The target was acyl-coenzyme A thioesterase THEM4 from Myxococcota, with this sequence: MADLEPNPFGPDQPCFGCNPDHPIGFHLRFVREGDEVVTRFTPGEQYQGPPGIMHGGLVTTLADEVAAWAVIGLLDRFGFTASLQVRLHGPVRIGVEVEGRGSITRHTSRVAHVAVRLAQGGVDTLSGEFVFAILDQAGAERLLGGPLPEAWRRFSRPPT

The starting binder was this nanobody, numbered sequentially along its chain: EVQLLESGGGEVQPGGSLRLSCAASGFTFSDYSLSWYRQAPGKQREWVSVIGSYGNKNYAESVKGRFTISRDNAKNTLYLQMSSLRAEDTAVYYCARLGLDPLLRFERSWGQGTLVTVKP

Here is the predicted structure of the unmutated complex.
Amino acid sequence: MADLEPNPFGPDQPCFGCNPDHPIGFHLRFVREGDEVVTRFTPGEQYQGPPGIMHGGLVTTLADEVAAWAVIGLLDRFGFTASLQVRLHGPVRIGVEVEGRGSITRHTSRVAHVAVRLAQGGVDTLSGEFVFAILDQAGAERLLGGPLPEAWRRFSRPPT
Amino acid sequence: EVQLLESGGGEVQPGGSLRLSCAASGFTFSDYSLSWYRQAPGKQREWVSVIGSYGNKNYAESVKGRFTISRDNAKNTLYLQMSSLRAEDTAVYYCARLGLDPLLRFERSWGQGTLVTVKP
């Protein structure tokens, strides 16, 4: 297994999930284990919905970041979430470590389908399929409304 | 129904080469990432390599530079070219495809495996 670069988009990227300096974000770090990316995250009390339970929308945000990092770490590309479908199998408990895993089920040059699993203590709390539009430089610049920062261009190469 | 059938295993001397094949059916082969795994006697199954539909390839550290994964989408066939084989490469080799069940949980499909034995 190998650690993935913790901040591949540079120090000014604003990502809630993976920017290590985000004031309220998840600060996620990922490793590659075979054909999966893996993160471990212990949700703090600031992320509660019901008392003691992580807000379901934030659980989904965690899963989306896992999916994005599967595209980054396994395909060496960047994409935009185009759709997602999840099943919430049970509550995610505050203060208990979540294991998140993502892997590519299928993809083309333009689209990736990503399977995501979140678990606590080996018990699934979420499973899902996330569909990403894979961006080349032109697509990424249209989405952002401006030129790409240099750090992003590695991930927006034309399909091979 | 997803079907994966490995072939090409056998006995080989240290430093030798083998090419494994995996014939696939029951899904749109060109759309999927496909992997090789292996399981040595008494060990857990471990990932060896993956190839995506872009041709993007990754390898376990233990096989980098010695193994090459490839695919032929016209033949629905995945390959693993193994060279510079070592005793620790002795294992049953499996090809695999990741899918999802109706509850969106990970569902890997496996072949029956093909045995590679590297003689001491």

All structures and binding effects here were computed rather than measured, so experiments might show something different.

The first design changed the binder's S to K at position 53 and L to K at position 104. The predicted effect on binding: probable impairment. In CDR2, S53 had hydrogen-bonded to the target's H107, while in CDR3, L104 had rested on the target's strand residues Q85, V86, R87, S127 and G128. With two long, charged lysines, the binder could not be placed reliably, and either might have been responsible. The starting sequence remained the incumbent, our best so far and the basis for the next design.

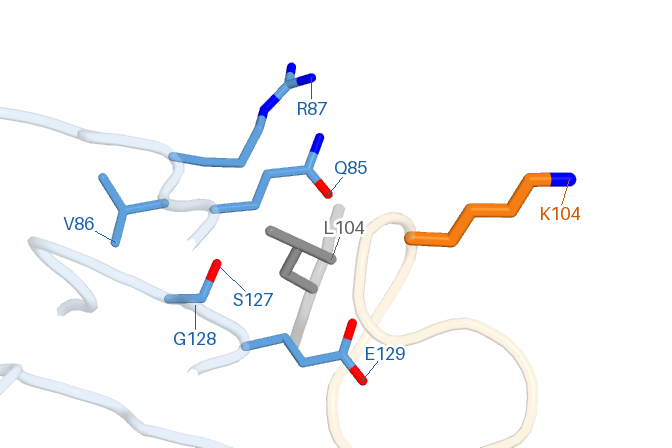
L to K at position 104, overlaid on the earlier pose, with the old side chain gray, the new one orange, and target residues including V86 and S127 blue. The close-ups each come from a single predicted structure, whose polar contacts are dashed; a bond that most other predictions lack is treated as absent in the text.

Next came Y to W at position 32, in CDR1, which appeared to improve predicted binding. Tyrosine had leaned against the target's T105 and R106, and tryptophan kept both partners. Next door, the binder's S33 gained a backbone-to-backbone hydrogen bond with target T105, although farther off the binder's F106 lost touch with target E36 and R101. The broader ring may have seated CDR1 better along this strand. This design became the incumbent.

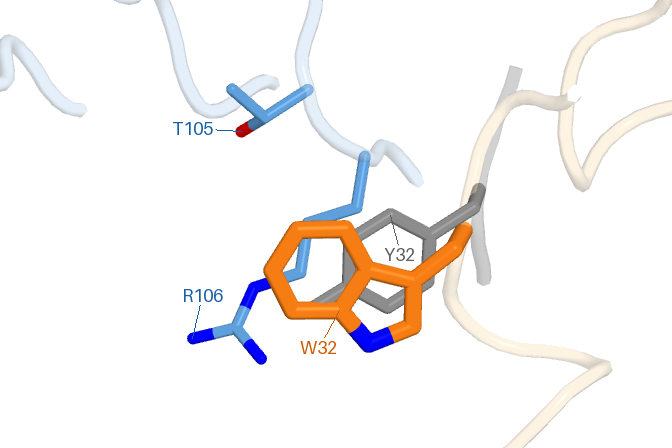
Y to W at position 32, beside target T105 and R106.

Then we had S to I at position 33 with S to H at position 53. In terms of predicted binding, this was a long step backward from the incumbent. These serines had hydrogen-bonded to the target backbone at T105 and H107, respectively, and no dependable pose emerged once they were replaced. Perhaps larger side chains lacked room so near that backbone, though their effects could not be separated.

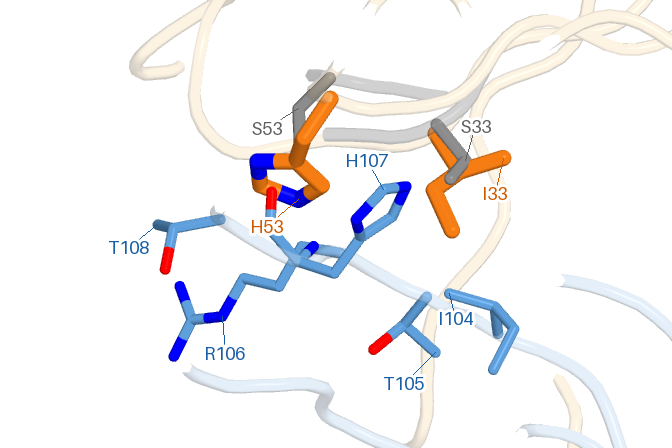
S to I at position 33 and S to H at position 53, overlaid on the earlier pose near target T105 and H107.

What about S to I at position 53, alone? This form of the binder was predicted to grip the target far less tightly. Isoleucine put a branched hydrocarbon where serine had bonded to the backbone of target H107, and the complex became uncertain. Either crowding or the missing hydroxyl could have explained this result.

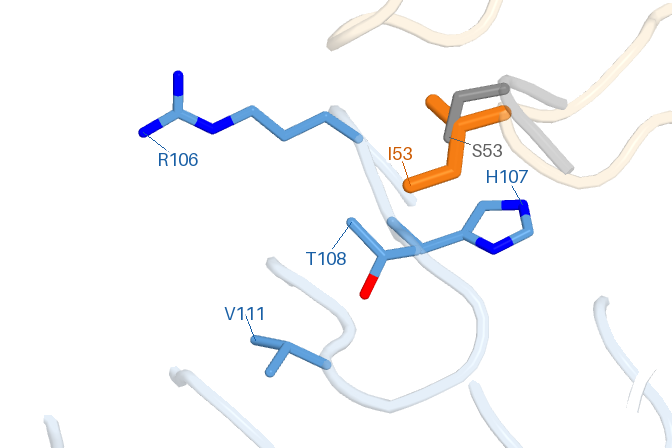
S to I at position 53, overlaid on the earlier pose near target R106, H107 and T108.

Over in CDR3 came L to I at position 103. Think of this one as a large downgrade to modelled binding. L103 had used its backbone to hydrogen-bond with the target's S127, something isoleucine could in principle also do, yet no convincing arrangement was found. The contacts did not explain the loss, though branching nearer the backbone may have disturbed the loop.

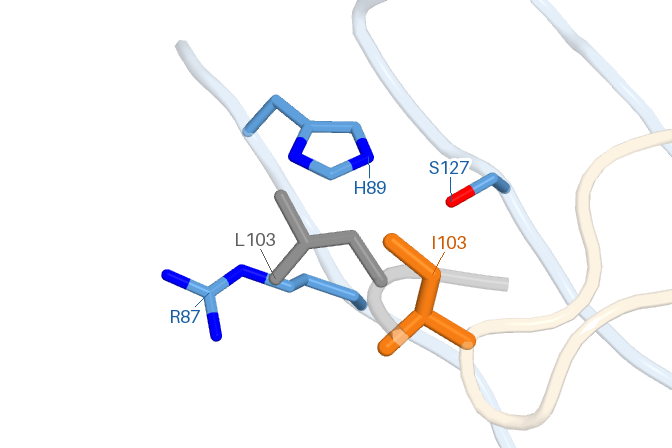
L to I at position 103, overlaid on the earlier pose near target R87, H89 and S127.

Another design combined W back to Y at position 32 with R to Q at position 105. Computed binding afterward was much weaker. The binder's R105 had lain against target H89, hydrogen-bonded to it, and formed a salt bridge with target D124, a charge pairing that glutamine could not supply. The pose was now unresolved. Because the design also surrendered the favored tryptophan beside target T105 and R106, the glutamine's share was unclear.

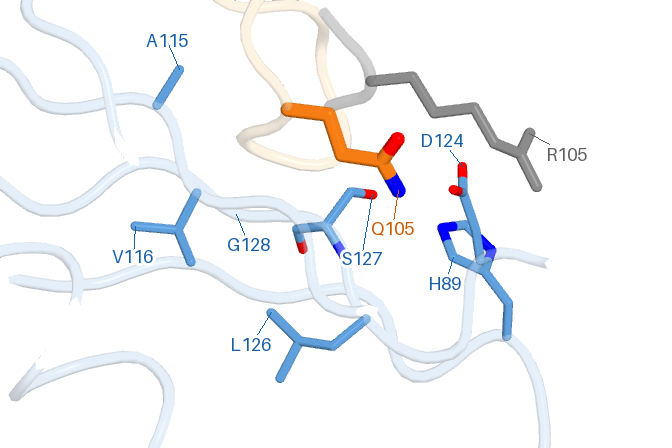
R to Q at position 105, overlaid on the earlier pose near target H89 and D124.

Next were D to W at position 31 and L to Y at position 100. Their predicted effect on binding: probable impairment, and a large one. The binder's D31 had only grazed target R106 and H107, while its L100 had nestled against target A115 and E129. Either new ring might have been too bulky, but with both introduced together and no trustworthy pose, we could not tell.

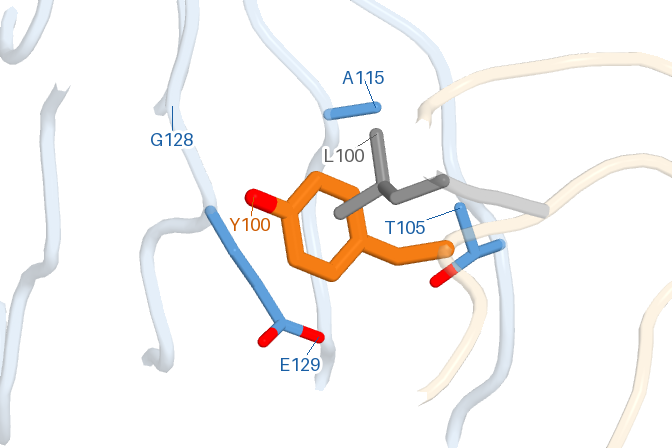
L to Y at position 100, overlaid on the earlier pose near target A115 and E129.

A single substitution followed, L to F at position 104, and it appeared to impair predicted binding severely. Leucine had spanned the target's Q85 and V86 on one strand and S127 and G128 on another. Phenylalanine was hydrophobic too, but left the binder without a clear placement. That suggested shape mattered here, with a flat ring a poor stand-in for leucine's branched tip.

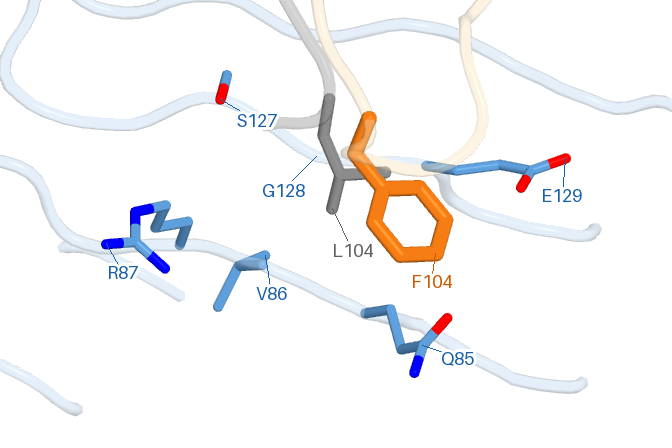
L to F at position 104, with target Q85, V86, S127 and G128.

Then came N to D at position 58 with R to K at position 108. In terms of expected binding, the pair was a step backward from the incumbent. The binder's N58 had touched target R32, and its R108 had formed salt bridges with target D35 and E36. On charge alone, both substitutions looked reasonable, but the resulting pose was doubtful. Possibly lysine could not span two acids as arginine's broad end had, although the aspartate might equally have been the cause.

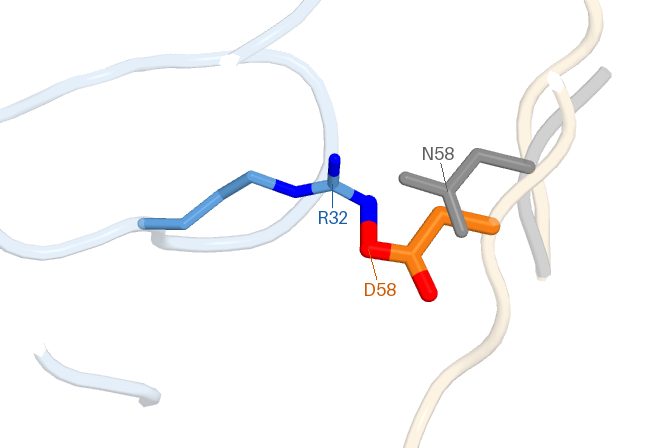
N to D at position 58, with target R32.

In CDR2, the next design changed G to Y at position 52. This form was predicted to grip the target far more tightly. Glycine, having no side chain, had merely brushed the target's H107. Tyrosine reached the target's helix residues L74 and L75 and its strand residue I104, and covering that hydrophobic patch plausibly drove the gain. The binder's S33 also picked up a hydrogen bond to the backbone of target I104, while its Y37 lost one to target D35. The incumbent now carried W32 and Y52.

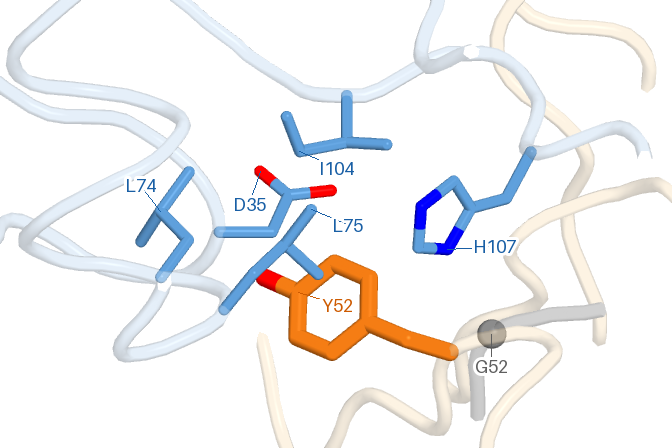
G to Y at position 52, with target L74, L75, I104 and H107.

On that background came S to Y at position 53 and R to H at position 108. Think of this pair as a major downgrade to predicted binding. The serine's hydrogen bond to target H107 and the arginine's salt bridges to target D35 and E36 disappeared. Neither replacement found a lasting partner, and the binder shifted on the target. Tyrosine may have been too large, and histidine too short and weakly charged, but their contributions were not separated.

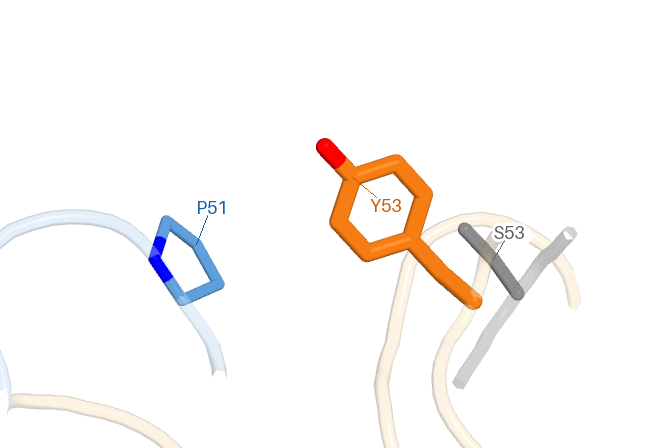
S to Y at position 53, with the old binder overlaid on the new pose and target P51 drawn.

Next was Y to G at position 54. Modelled binding afterward was about the same. Tyrosine had contacted the target's H107, S109 and P159 and hydrogen-bonded to the S109 backbone. Glycine instead bonded through its own backbone to target H107. Either that compensated, or the ring had contributed less than its contacts suggested. The incumbent kept Y54.

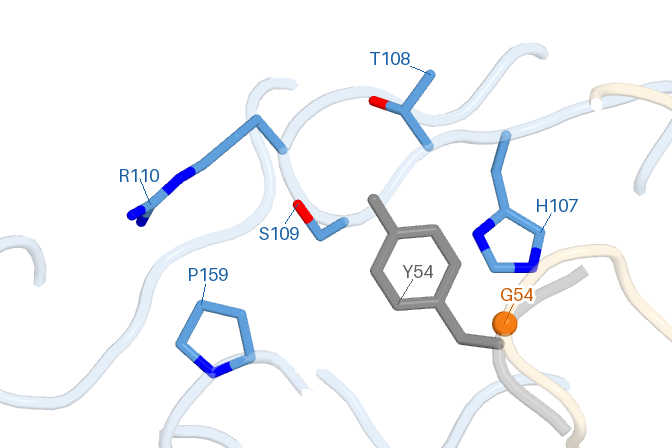
Y to G at position 54, with target H107, S109 and P159.

Still in CDR2, we had S to A at position 53 with N to R at position 56. The computed effect on binding: probable improvement. Alanine gave up serine's hydrogen bond but sat against target H107, suggesting that bulk, more than a missing hydroxyl, had troubled the earlier replacements. At position 56, asparagine had bonded to the backbone of target L75. Arginine bonded to that of target L74 and lay along L75, despite the nearby positive charge of target R157. Neither substitution could be credited alone, and both joined the incumbent.

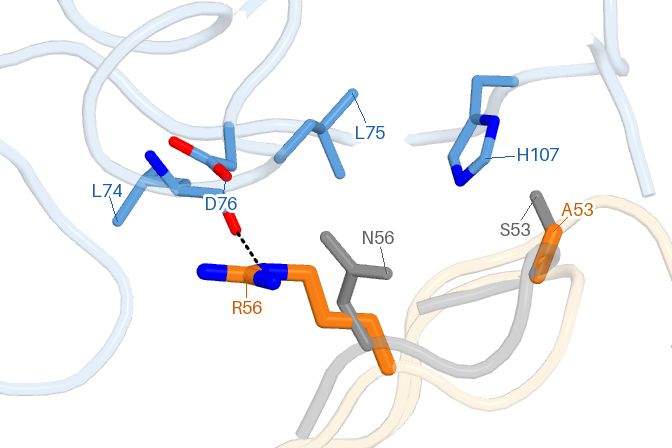
S to A at position 53 and N to R at position 56, with target L74, L75 and H107.

Back in CDR3, L to Q at position 104 appeared to impair predicted binding greatly. Leucine's packing across the two target strands gave way to a hydrogen bond from glutamine's backbone to target S127. The binder's neighbors suffered too, with L103 losing its bond to target S127 and R105 its hold on target H89. A polar amide seemingly could not anchor the loop as leucine had, and the incumbent stood.

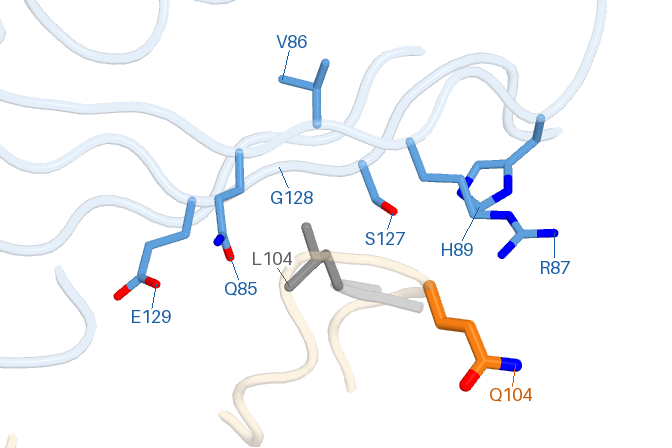
L to Q at position 104, with target V86, H89, S127 and G128.

One residue along came R to T at position 105. In terms of predicted binding, it was a step backward from the incumbent. Arginine had engaged target H89 and D124, whereas the short, neutral threonine only skimmed target H89 and S127. The binder's L104 gained backbone hydrogen bonds to target S127 and G128, but these apparently did not repay the loss of arginine's reach and charge. R105 stayed.

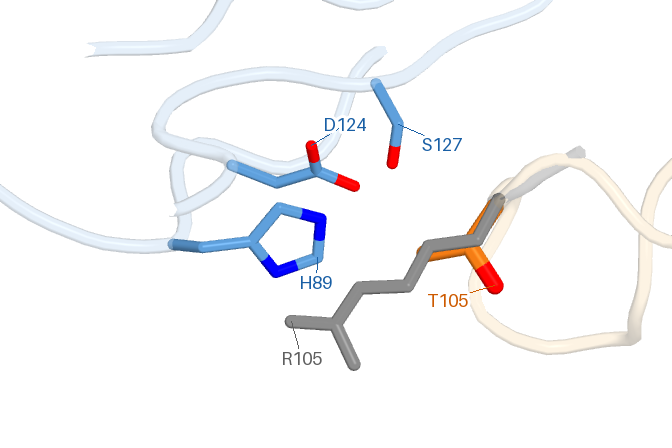
R to T at position 105, with target H89, D124 and S127.

Then came A back to S at position 53 with L to E at position 104. This form was expected to grip the target far less tightly. Alanine had rested on target H107 and leucine on the target's strands, and without them no reliable pose emerged. Serine had been tolerated before, so a charged glutamate in leucine's seat was the likelier culprit, though it was not tested alone.

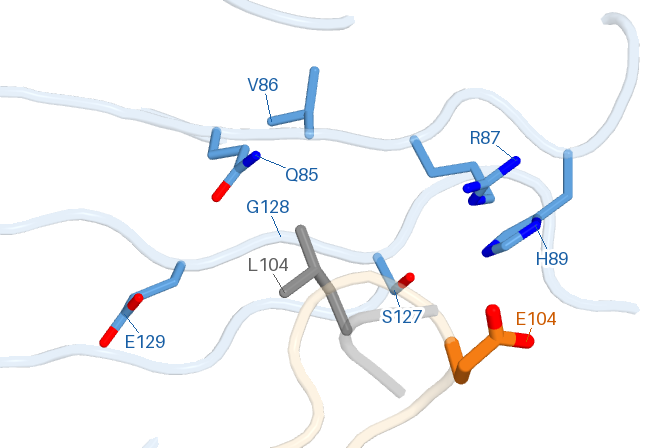
L to E at position 104, with target Q85, V86, R87 and S127.

The best design overall therefore carried Y to W at position 32, G to Y at position 52, S to A at position 53 and N to R at position 56. It was predicted to bind far better than the start, through a confidently modelled interface.

Its sequence was: EVQLLESGGGEVQPGGSLRLSCAASGFTFSDWSLSWYRQAPGKQREWVSVIYAYGRKNYAESVKGRFTISRDNAKNTLYLQMSSLRAEDTAVYYCARLGLDPLLRFERSWGQGTLVTVKP

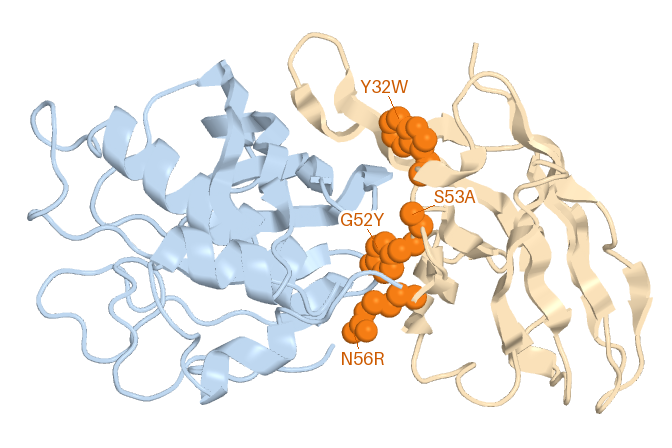
The whole final complex, with the target pale blue, the binder pale orange, and side chains that differ from the start as orange spheres.

So what did this target want? The predictions favored aromatic side chains at two binder positions: tyrosine at 52, covering target L75 and I104, and tryptophan at 32, against target T105 and R106. They favored a small residue at 53 beside target H107, best as alanine paired with arginine at 56, while the ring at 54 was dispensable. In CDR3, they favored leucine at 103 and 104 along the target's strands, and arginine at 105 for target H89 and D124. Arginine at 108, facing target D35 and E36, also looked worth keeping, though it was only ever changed alongside another residue. They argued against bulk at 53, isoleucine at 103, an aromatic, polar or probably charged side chain at 104, and a short, neutral one at 105.